The target is a DUF6314 domain-containing protein from Aplanochytrium stocchinoi, possibly a single domain of it: MGDVFKLKQSLFAVLKGQWRFSRRVFHIDGTPMGSVEDAVATFSSPKDSNLECSSSSPNAFASECFNKPKLLYREQGEMIMPNKDRTKLKFYREYLYKFSSDTEADVYFYQPGNESEHLKFFHHVGVNDEGINCTEHLCIADIYKVDMKFLSEEKLSMKWRVKGPQKDYAIETLMVKEKKSNSG

The starting design is a helical minibinder of 91 residues: MTNKEFKEILKEHVKFAEKQIKKAKKIAKNNDDEELEDLIRVIEALILIAEDMNFSMEELANYEFGKGISAKKVLKVLKLLKKFKKKMAKR

A model of the two together, with the target as the first chain:
Amino acid sequence: MGDVFKLKQSLFAVLKGQWRFSRRVFHIDGTPMGSVEDAVATFSSPKDSNLECSSSSPNAFASECFNKPKLLYREQGEMIMPNKDRTKLKFYREYLYKFSSDTEADVYFYQPGNESEHLKFFHHVGVNDEGINCTEHLCIADIYKVDMKFLSEEKLSMKWRVKGPQKDYAIETLMVKEKKSNSG
Amino acid sequence: MTNKEFKEILKEHVKFAEKQIKKAKKIAKNNDDEELEDLIRVIEALILIAEDMNFSMEELANYEFGKGISAKKVLKVLKLLKKFKKKMAKR
Repeated sequence: MGDVFKLKQSLFAVLKGQWRFSRRVFHIDGTPMGSVEDAVATFSSPKDSNLECSSSSPNAFASECFNKPKLLYREQGEMIMPNKDRTKLKFYREYLYKFSSDTEADVYFYQPGNESEHLKFFHHVGVNDEGINCTEHLCIADIYKVDMKFLSEEKLSMKWRVKGPQKDYAIETLMVKEKKSNSG
Repeated sequence: MTNKEFKEILKEHVKFAEKQIKKAKKIAKNNDDEELEDLIRVIEALILIAEDMNFSMEELANYEFGKGISAKKVLKVLKLLKKFKKKMAKR
């Protein structure tokens, strides 16, 4: 129990907002493969997928309006490539989080313009007494495993191991939640 | 993200991939071990970014900014470079 930080809020409430992050990518032997010095991520309510929650909608039987709470995860920034010139390449990534409880979420790959329930499943995240339990993702012959850890309600560590026939590397991300401006 | 923003990012990645493929051809002709290791790391990072953007290597392969660059070609080049590295280590 000693080093496990326990959330005082639902997972949804802790995640919602804007975060800044750094990232390092390296081979399992420690050889650098690239990095992100400072990038932005957000967990926000998906405006496009909240179609039928309006009470003025003619679809009064839209039980979809009471679907699981959702957060759209969106990150963007520049990766510093491991070439001698340290070329910066832009990246952009989106996931959809669907929360089944205060402690459980399913994460899906998100494609702009396709908010259907047929989104491709990525992995599951659950919080319990021992920390954050994340399911593995199998992509063809590659296994993606993440170790997620809340260091505080404003600091999240994610360590990915990606292993397959042609790759074996780690991705370490540290995310820090931005505090709201006093003048707001 | 808009389709225009996505295409601009994809264009940037394809141009970078073309540069790396040209370097691979030079390394194969010159038998340069030092640049081989560097190039392998750069190509692996490029593949990682493509996967991070949730676009498939098929989408990258179908992008036609010219010259016919494809994800299959990038992966083939990486595979050949790794095989060449193993041969050089056995001398």

The site is a face of target strands bordered by loops. The binder's first helix lies along the target's Leu89 to Tyr92. Its second runs from the target's Pro82 loop, across a nonpolar patch including Met79 and Ile171, to a polar end formed by Arg93, Asp142, Tyr144 and Lys167. All structures and outcomes here are computed predictions, and none is a laboratory measurement.

## Step 1: E44D + F55Q

E44D + F55Q is predicted to strengthen binding greatly. In the binder's second helix, Asp44 keeps glutamate's hydrogen bond to the target's His27 and now also rests against it. In the following loop, where Phe55 had no lasting contact, Gln55 makes a backbone hydrogen bond with the target's Arg93. The binder shifts, and its Asp52 gains a hydrogen bond to the target's Tyr144. Either change could be responsible, and both are carried forward.

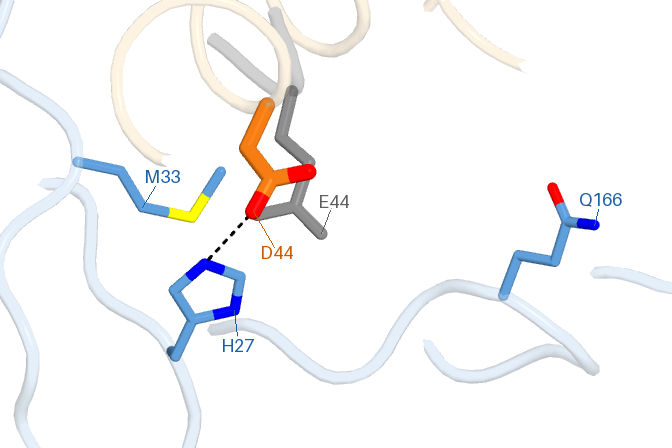
E44D is shown near the target's His27 and Met33, with the old side chain gray, the new one orange and target residues blue. Dashes in these pictures mark polar contacts in a single prediction; the description keeps to bonds found in a majority of the models.

## Step 2: R41L

R41L yields a poorer predicted binder than the best design so far. Leucine touches the same target residues as arginine, Thr31 and Pro82, so the local contacts do not explain the result. Farther away, the binder's Asn54, Ser56 and Glu58 lose contacts, perhaps through a small change in seating. Arg41 stays.

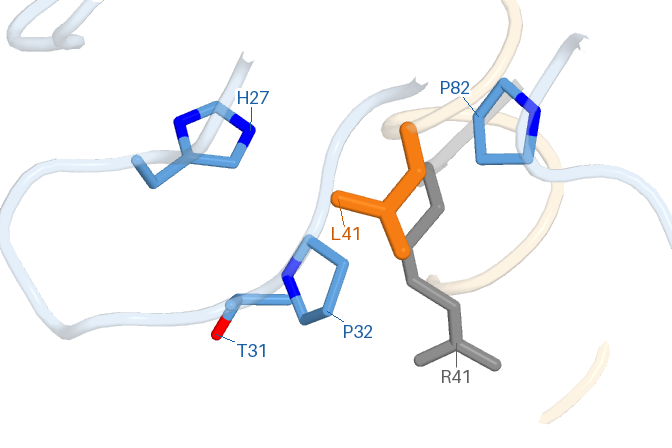
R41L is shown beside the target's Thr31 and Pro82.

## Step 3: F16W + D44A + D52P

F16W + D44A + D52P is predicted to destabilize the complex severely, and no reliable placement emerges. Tryptophan adds bulk where the binder's Phe16 met the target's Met81, Thr87 and Leu89. Alanine cannot reproduce Asp44's hydrogen bond to the target's His27. Proline cannot replace Asp52's bonds to the target's Tyr144 and Tyr169, and may distort the helix. Any of these could contribute, and all are discarded.

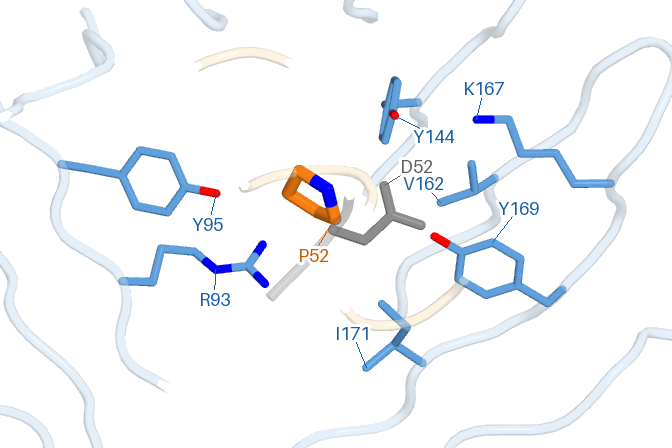
D52P is shown among the target's Arg93, Tyr144 and Tyr169.

## Step 4: V42L + D52E

Predicted binding weakens with V42L + D52E. The binder's Leu42 adds the target's Met81 to valine's contacts with Pro82 and Asn83, while the binder's Phe16 loses Met81. Glu52 forms a salt bridge with the target's Arg93 but gives up aspartate's hydrogen bonds to Tyr144 and Tyr169. The new contacts may be worth less than those they displace, and neither change is kept.

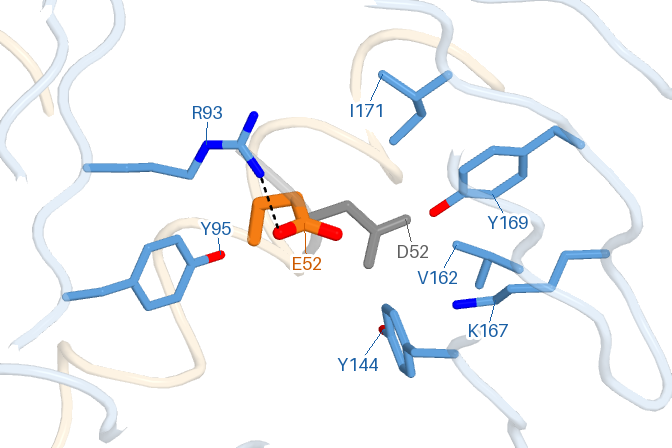
D52E is shown with the target's Arg93, Tyr144 and Tyr169.

## Step 5: D38E

D38E leaves predicted binding essentially unchanged. Asp38, in the binder's second helix, had no persistent partner, whereas the longer glutamate reaches the target's Asn83 and hydrogen bonds to the backbone of Lys84. At this rim, the bond may do little more than replace one to water. The change is not adopted.

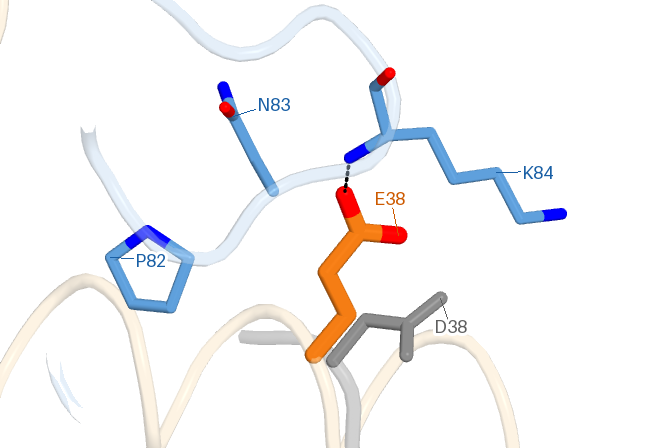
D38E is shown next to the target's Asn83 and Lys84.

## Step 6: S56E

S56E is predicted to destabilize the complex. Ser56, in the binder's loop, lay against the target's Phe109, while glutamate only grazes Arg93, Glu94 and Gln111. A negative charge near the target's Glu94 may be unwelcome. The binder's Leu48 and Ile49 also lose some nonpolar contact. Serine remains.

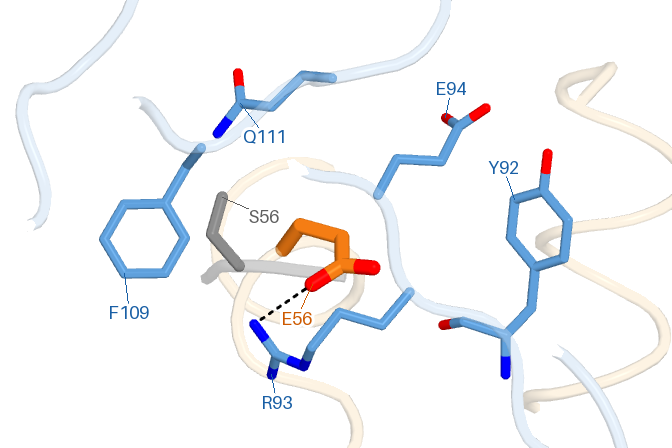
S56E is shown near the target's Arg93, Glu94, Phe109 and Gln111.

## Step 7: L48I

With L48I, the design is neither a better nor a poorer predicted binder. The binder's Leu48 sits in the patch formed by the target's Val25, Met33, Met79, Tyr169 and Ile171. Isoleucine loses Met79 and Ile171 but holds the rest, suggesting that an aliphatic side chain of this size suffices. Leucine is retained.

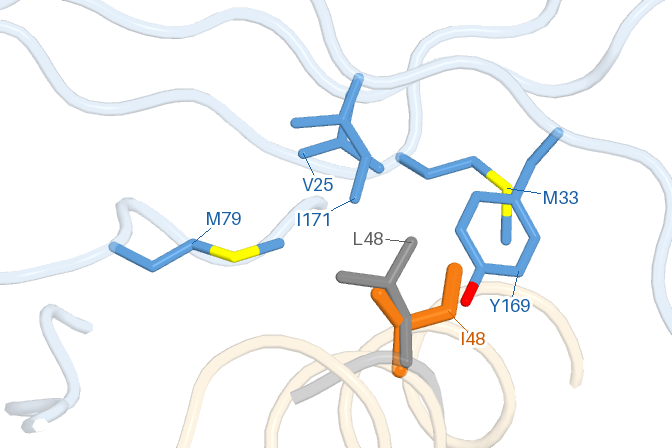
L48I is shown against the target's Val25, Met33, Met79, Tyr169 and Ile171.

## Step 8: R41L + E51Q + Q55M

R41L + E51Q + Q55M makes a far poorer predicted binder, whose position on the target is uncertain. Leu41 was already unfavorable alone. Gln51 removes a charge close to the target's Asp142, but also the salt bridge with Lys167. Met55 replaces the polar residue whose backbone bonded to the target's Arg93. Their shares of the loss cannot be separated, and none is kept.

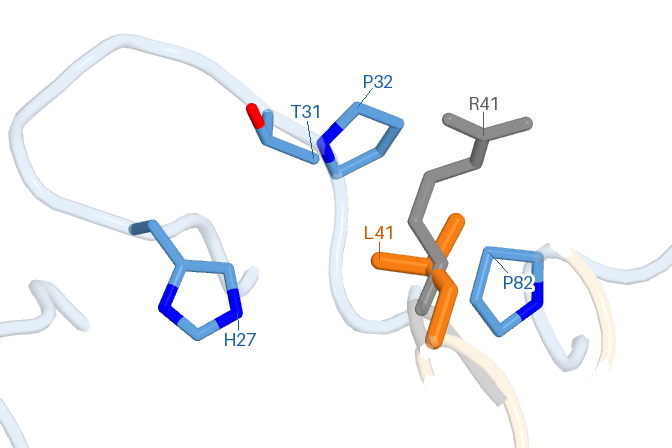
R41L is shown with the target's His27, Thr31 and Pro82.

## Step 9: I9L + D38E + R41I

I9L + D38E + R41I is predicted to stabilize the complex. In the binder's first helix, Leu9 keeps isoleucine's contact with the target's Lys90 and adds Phe91. Glu38 only brushes the target's Lys84. Ile41 extends arginine's contacts with the target's Thr31 and Pro82 to His27 and Met33.

Since D38E was neutral alone, the added packing at 9 or 41 is the likelier cause. Leucine at 41 made no such additions, so shape may matter there more than hydrophobicity. All three changes are carried forward.

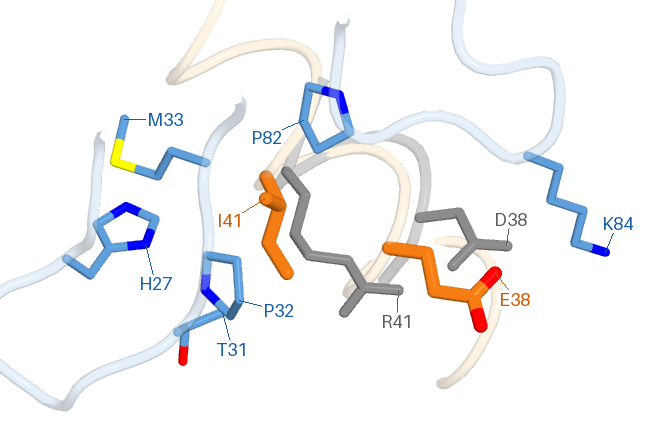
R41I and D38E are shown near the target's His27, Thr31, Met33, Pro82 and Lys84.

## Step 10: F6Y + F16I + E51Q

F6Y + F16I + E51Q is predicted to weaken binding sharply. The binder's Tyr6 scarcely meets the target's Tyr92, against which phenylalanine rested. Phe16 spanned the target's Met81, Asn83, Thr87 and Leu89, but the smaller isoleucine only skims Leu89. Gln51 loses the salt bridge to the target's Lys167. With contact thinning at each position, the loss may be cumulative, and the set is dropped.

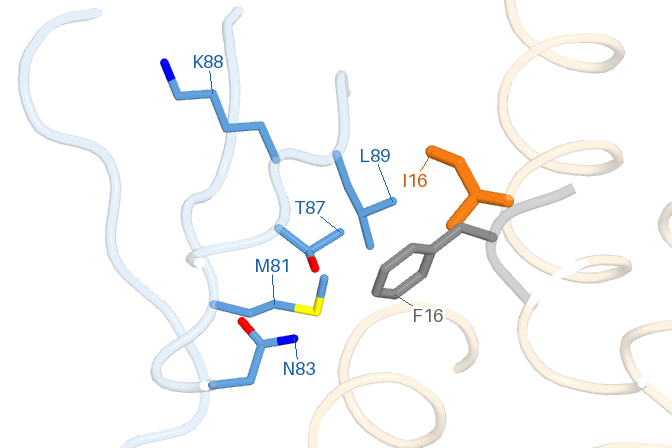
F16I is shown facing the target's Met81, Asn83, Thr87 and Leu89.

## Step 11: D52L + N54W

A poorer predicted binder results from D52L + N54W. Leu52 makes a backbone hydrogen bond with the target's Arg93 but forfeits aspartate's bonds to Tyr144 and Tyr169 and its salt bridge with Lys167. Asn54 lay against the target's Phe91 and bonded with Tyr92 and Arg93, whereas tryptophan finds no stable partner. The binder shifts, plausibly because these polar anchors are gone. Both changes are set aside.

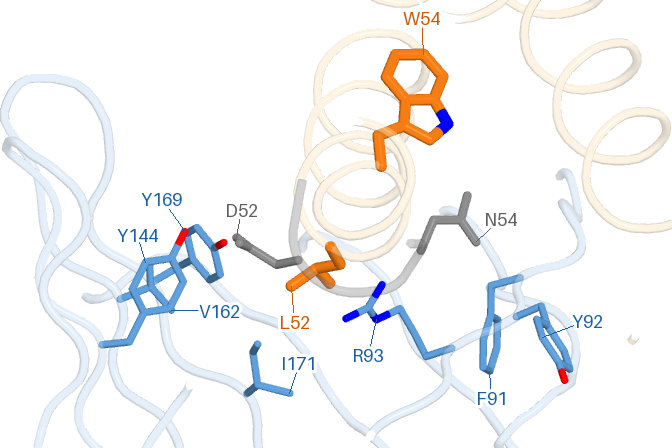
D52L and N54W are shown with the target's Phe91, Tyr92, Arg93, Tyr144 and Tyr169.

## Step 12: E38D + D44K

E38D + D44K is predicted to destabilize the complex greatly, leaving no dependable binding arrangement. The binder's Glu38 was only marginally in contact with the target's Lys84, and the two acids were interchangeable earlier. Suspicion therefore falls on Lys44, which puts a long, positive side chain where a short acid bonded to the target's His27. Neither is adopted.

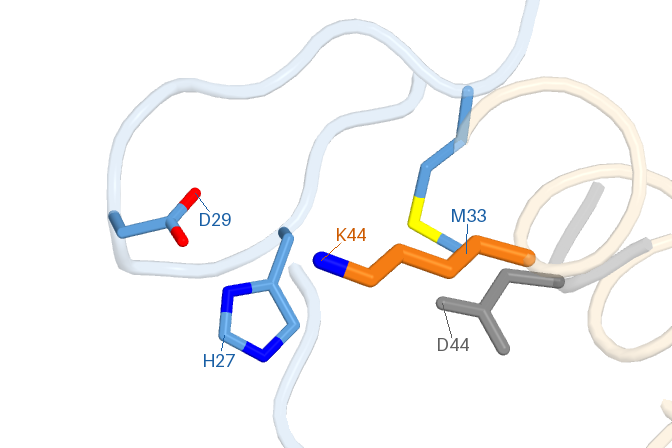
D44K is shown beside the target's His27, Asp29 and Met33.

## Step 13: L9I + N54L

L9I + N54L is predicted to weaken binding. Back at isoleucine, binder position 9 touches the target's Lys90 but loses Phe91. Leu54, though close to asparagine in size, keeps none of its contacts with the target's Phe91, Tyr92 and Arg93. The binder's Asp52 also lets go of the target's Tyr144. Either change may be the cause, and Leu9 and Asn54 stay.

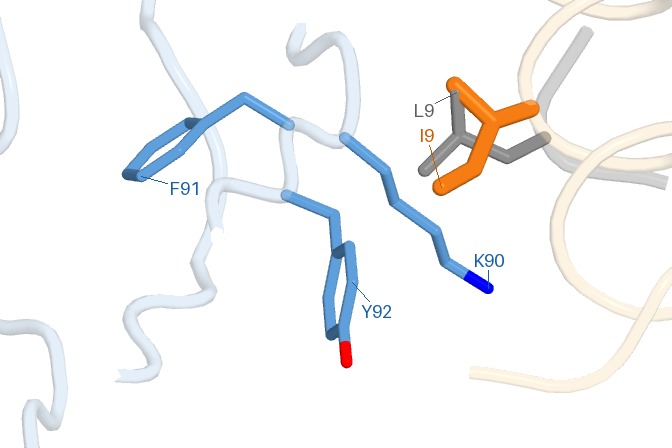
L9I is shown along the target's Lys90, Phe91 and Tyr92.

## Step 14: S56N

S56N gives a better predicted binder. Serine by now only brushes the target's Arg93, and asparagine just grazes Arg93 and Gln111, which explains little. Nearby, however, the binder's Asp52 gains a backbone hydrogen bond with Arg93, and Gln55 settles against that same target residue. Asparagine may favor a useful loop shape without the charge that glutamate brought. It is carried forward.

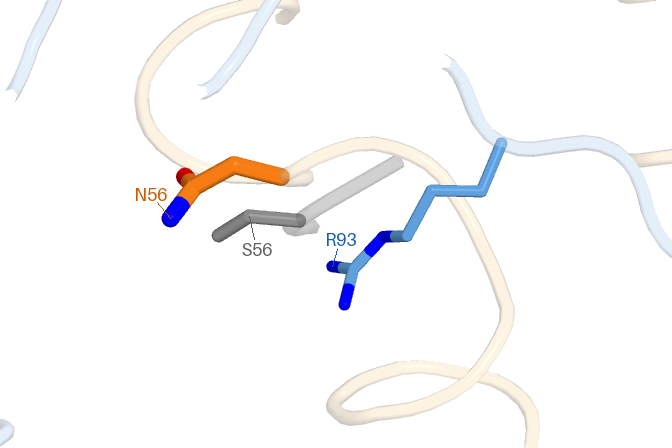
S56N is shown near the target's Arg93.

## Step 15: L9I + D52E + L75K

The complex is predicted to be less stable with L9I + D52E + L75K. The binder's Ile9 again loses the target's Phe91. Glu52 preserves the links to the target's Arg93, Tyr144 and Lys167, but not the hydrogen bond to Tyr169. Position 75, in the binder's fourth helix, makes no regular target contact as leucine or lysine, so any effect is probably indirect. None of these changes is retained.

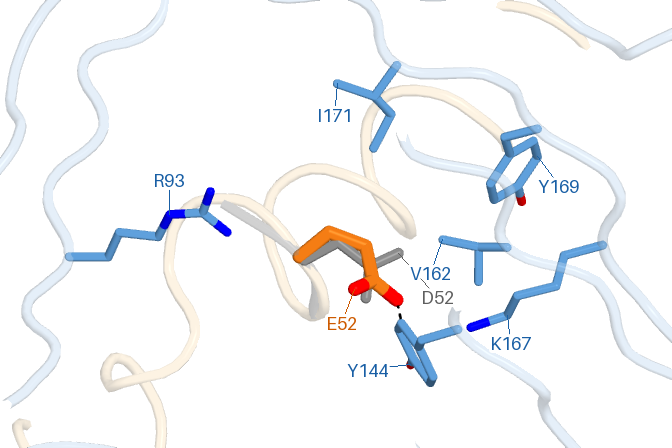
D52E is shown among the target's Arg93, Tyr144, Lys167 and Tyr169.

## Step 16: D52E

D52E alone is predicted to weaken binding. The binder's Asp52 engaged the target's Arg93, Tyr144, Lys167 and Tyr169, while glutamate here only rests against Ile171. The charge is identical, so length is the likely problem. Glutamate's contacts vary between designs, but it never recovers the Tyr169 bond. Aspartate stays.

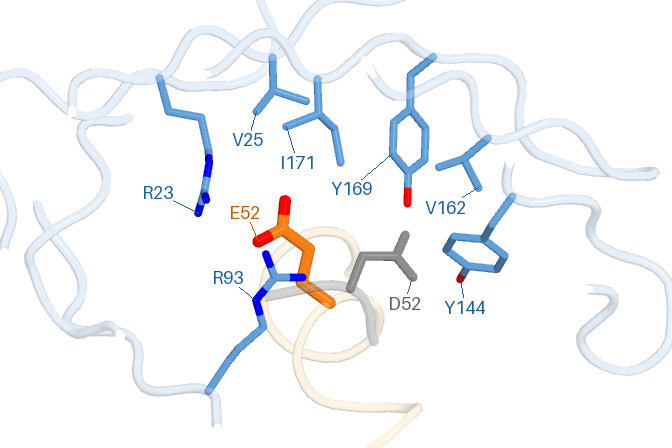
D52E is shown with the target's Arg93, Tyr144, Tyr169 and Ile171.

## Step 17: L48F

L48F produces a poorer predicted binder. Phenylalanine keeps leucine's contacts with the target's Val25, Met79, Tyr169 and Ile171 but loses Met33. The binder's Asp52, a helical turn away, parts from the target's Tyr144 and pairs with Arg93. Since isoleucine was tolerated with fewer contacts, the ring's bulk may be what matters, by displacing the helix. Leu48 remains.

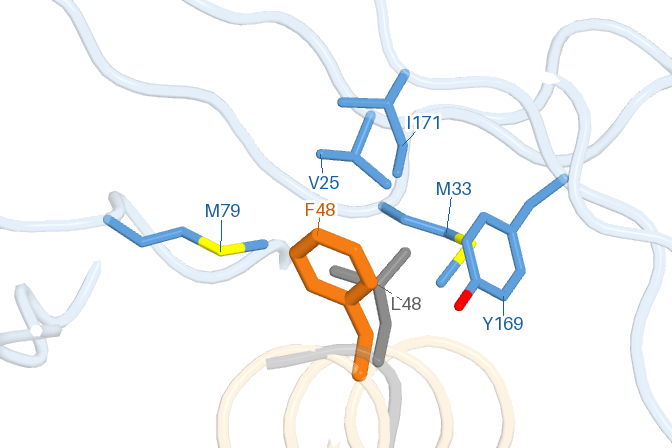
L48F is shown against the target's Val25, Met33, Met79, Tyr169 and Ile171.

## The final design

The best design overall comes from step 14. It carries I9L + D38E + R41I + E44D + F55Q + S56N and is a far better predicted binder than the start, with a confidently modelled interface.

Its sequence is: MTNKEFKELLKEHVKFAEKQIKKAKKIAKNNDDEELEELIIVIDALILIAEDMNQNMEELANYEFGKGISAKKVLKVLKLLKKFKKKMAKR

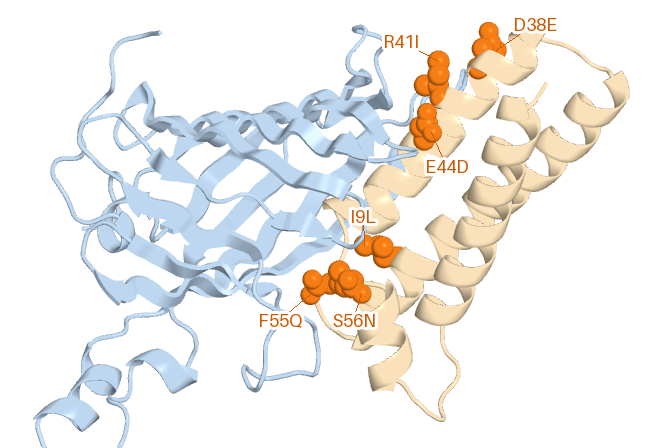
The final complex is shown with the target pale blue, the binder pale orange and side chains that differ from the start as orange spheres.

## What this target wants

The predictions favor a second helix with a nonpolar middle and short acids on either side. Binder position 48 suits leucine or isoleucine over the target's Val25, Met33 and Tyr169. Position 52 prefers aspartate, which reaches the target's Tyr144, Tyr169 and Lys167. Asp44 against the target's His27 and Glu51 paired with Lys167 also appear worth keeping, although neither was changed alone.

Along the target's Leu89 to Glu94, the favored designs have phenylalanine at binder positions 6 and 16 and leucine at 9, followed by a polar, uncharged loop. Its Asn54 and Gln55 hydrogen bond with the target's backbone, and Asn56 seems to help indirectly. Isoleucine at 41 fits between the target's Met33 and Pro82. Of these preferences, only those at 41 and 56 draw on single changes, and Ile41 itself arrived in a group. Position 38 accepts either acid.

The predictions argue most directly against leucine at 41, phenylalanine at 48 and glutamate at 52 or 56. Combined changes also caution against alanine or lysine at 44, glutamine at 51 and nonpolar replacements at 52, 54 or 55.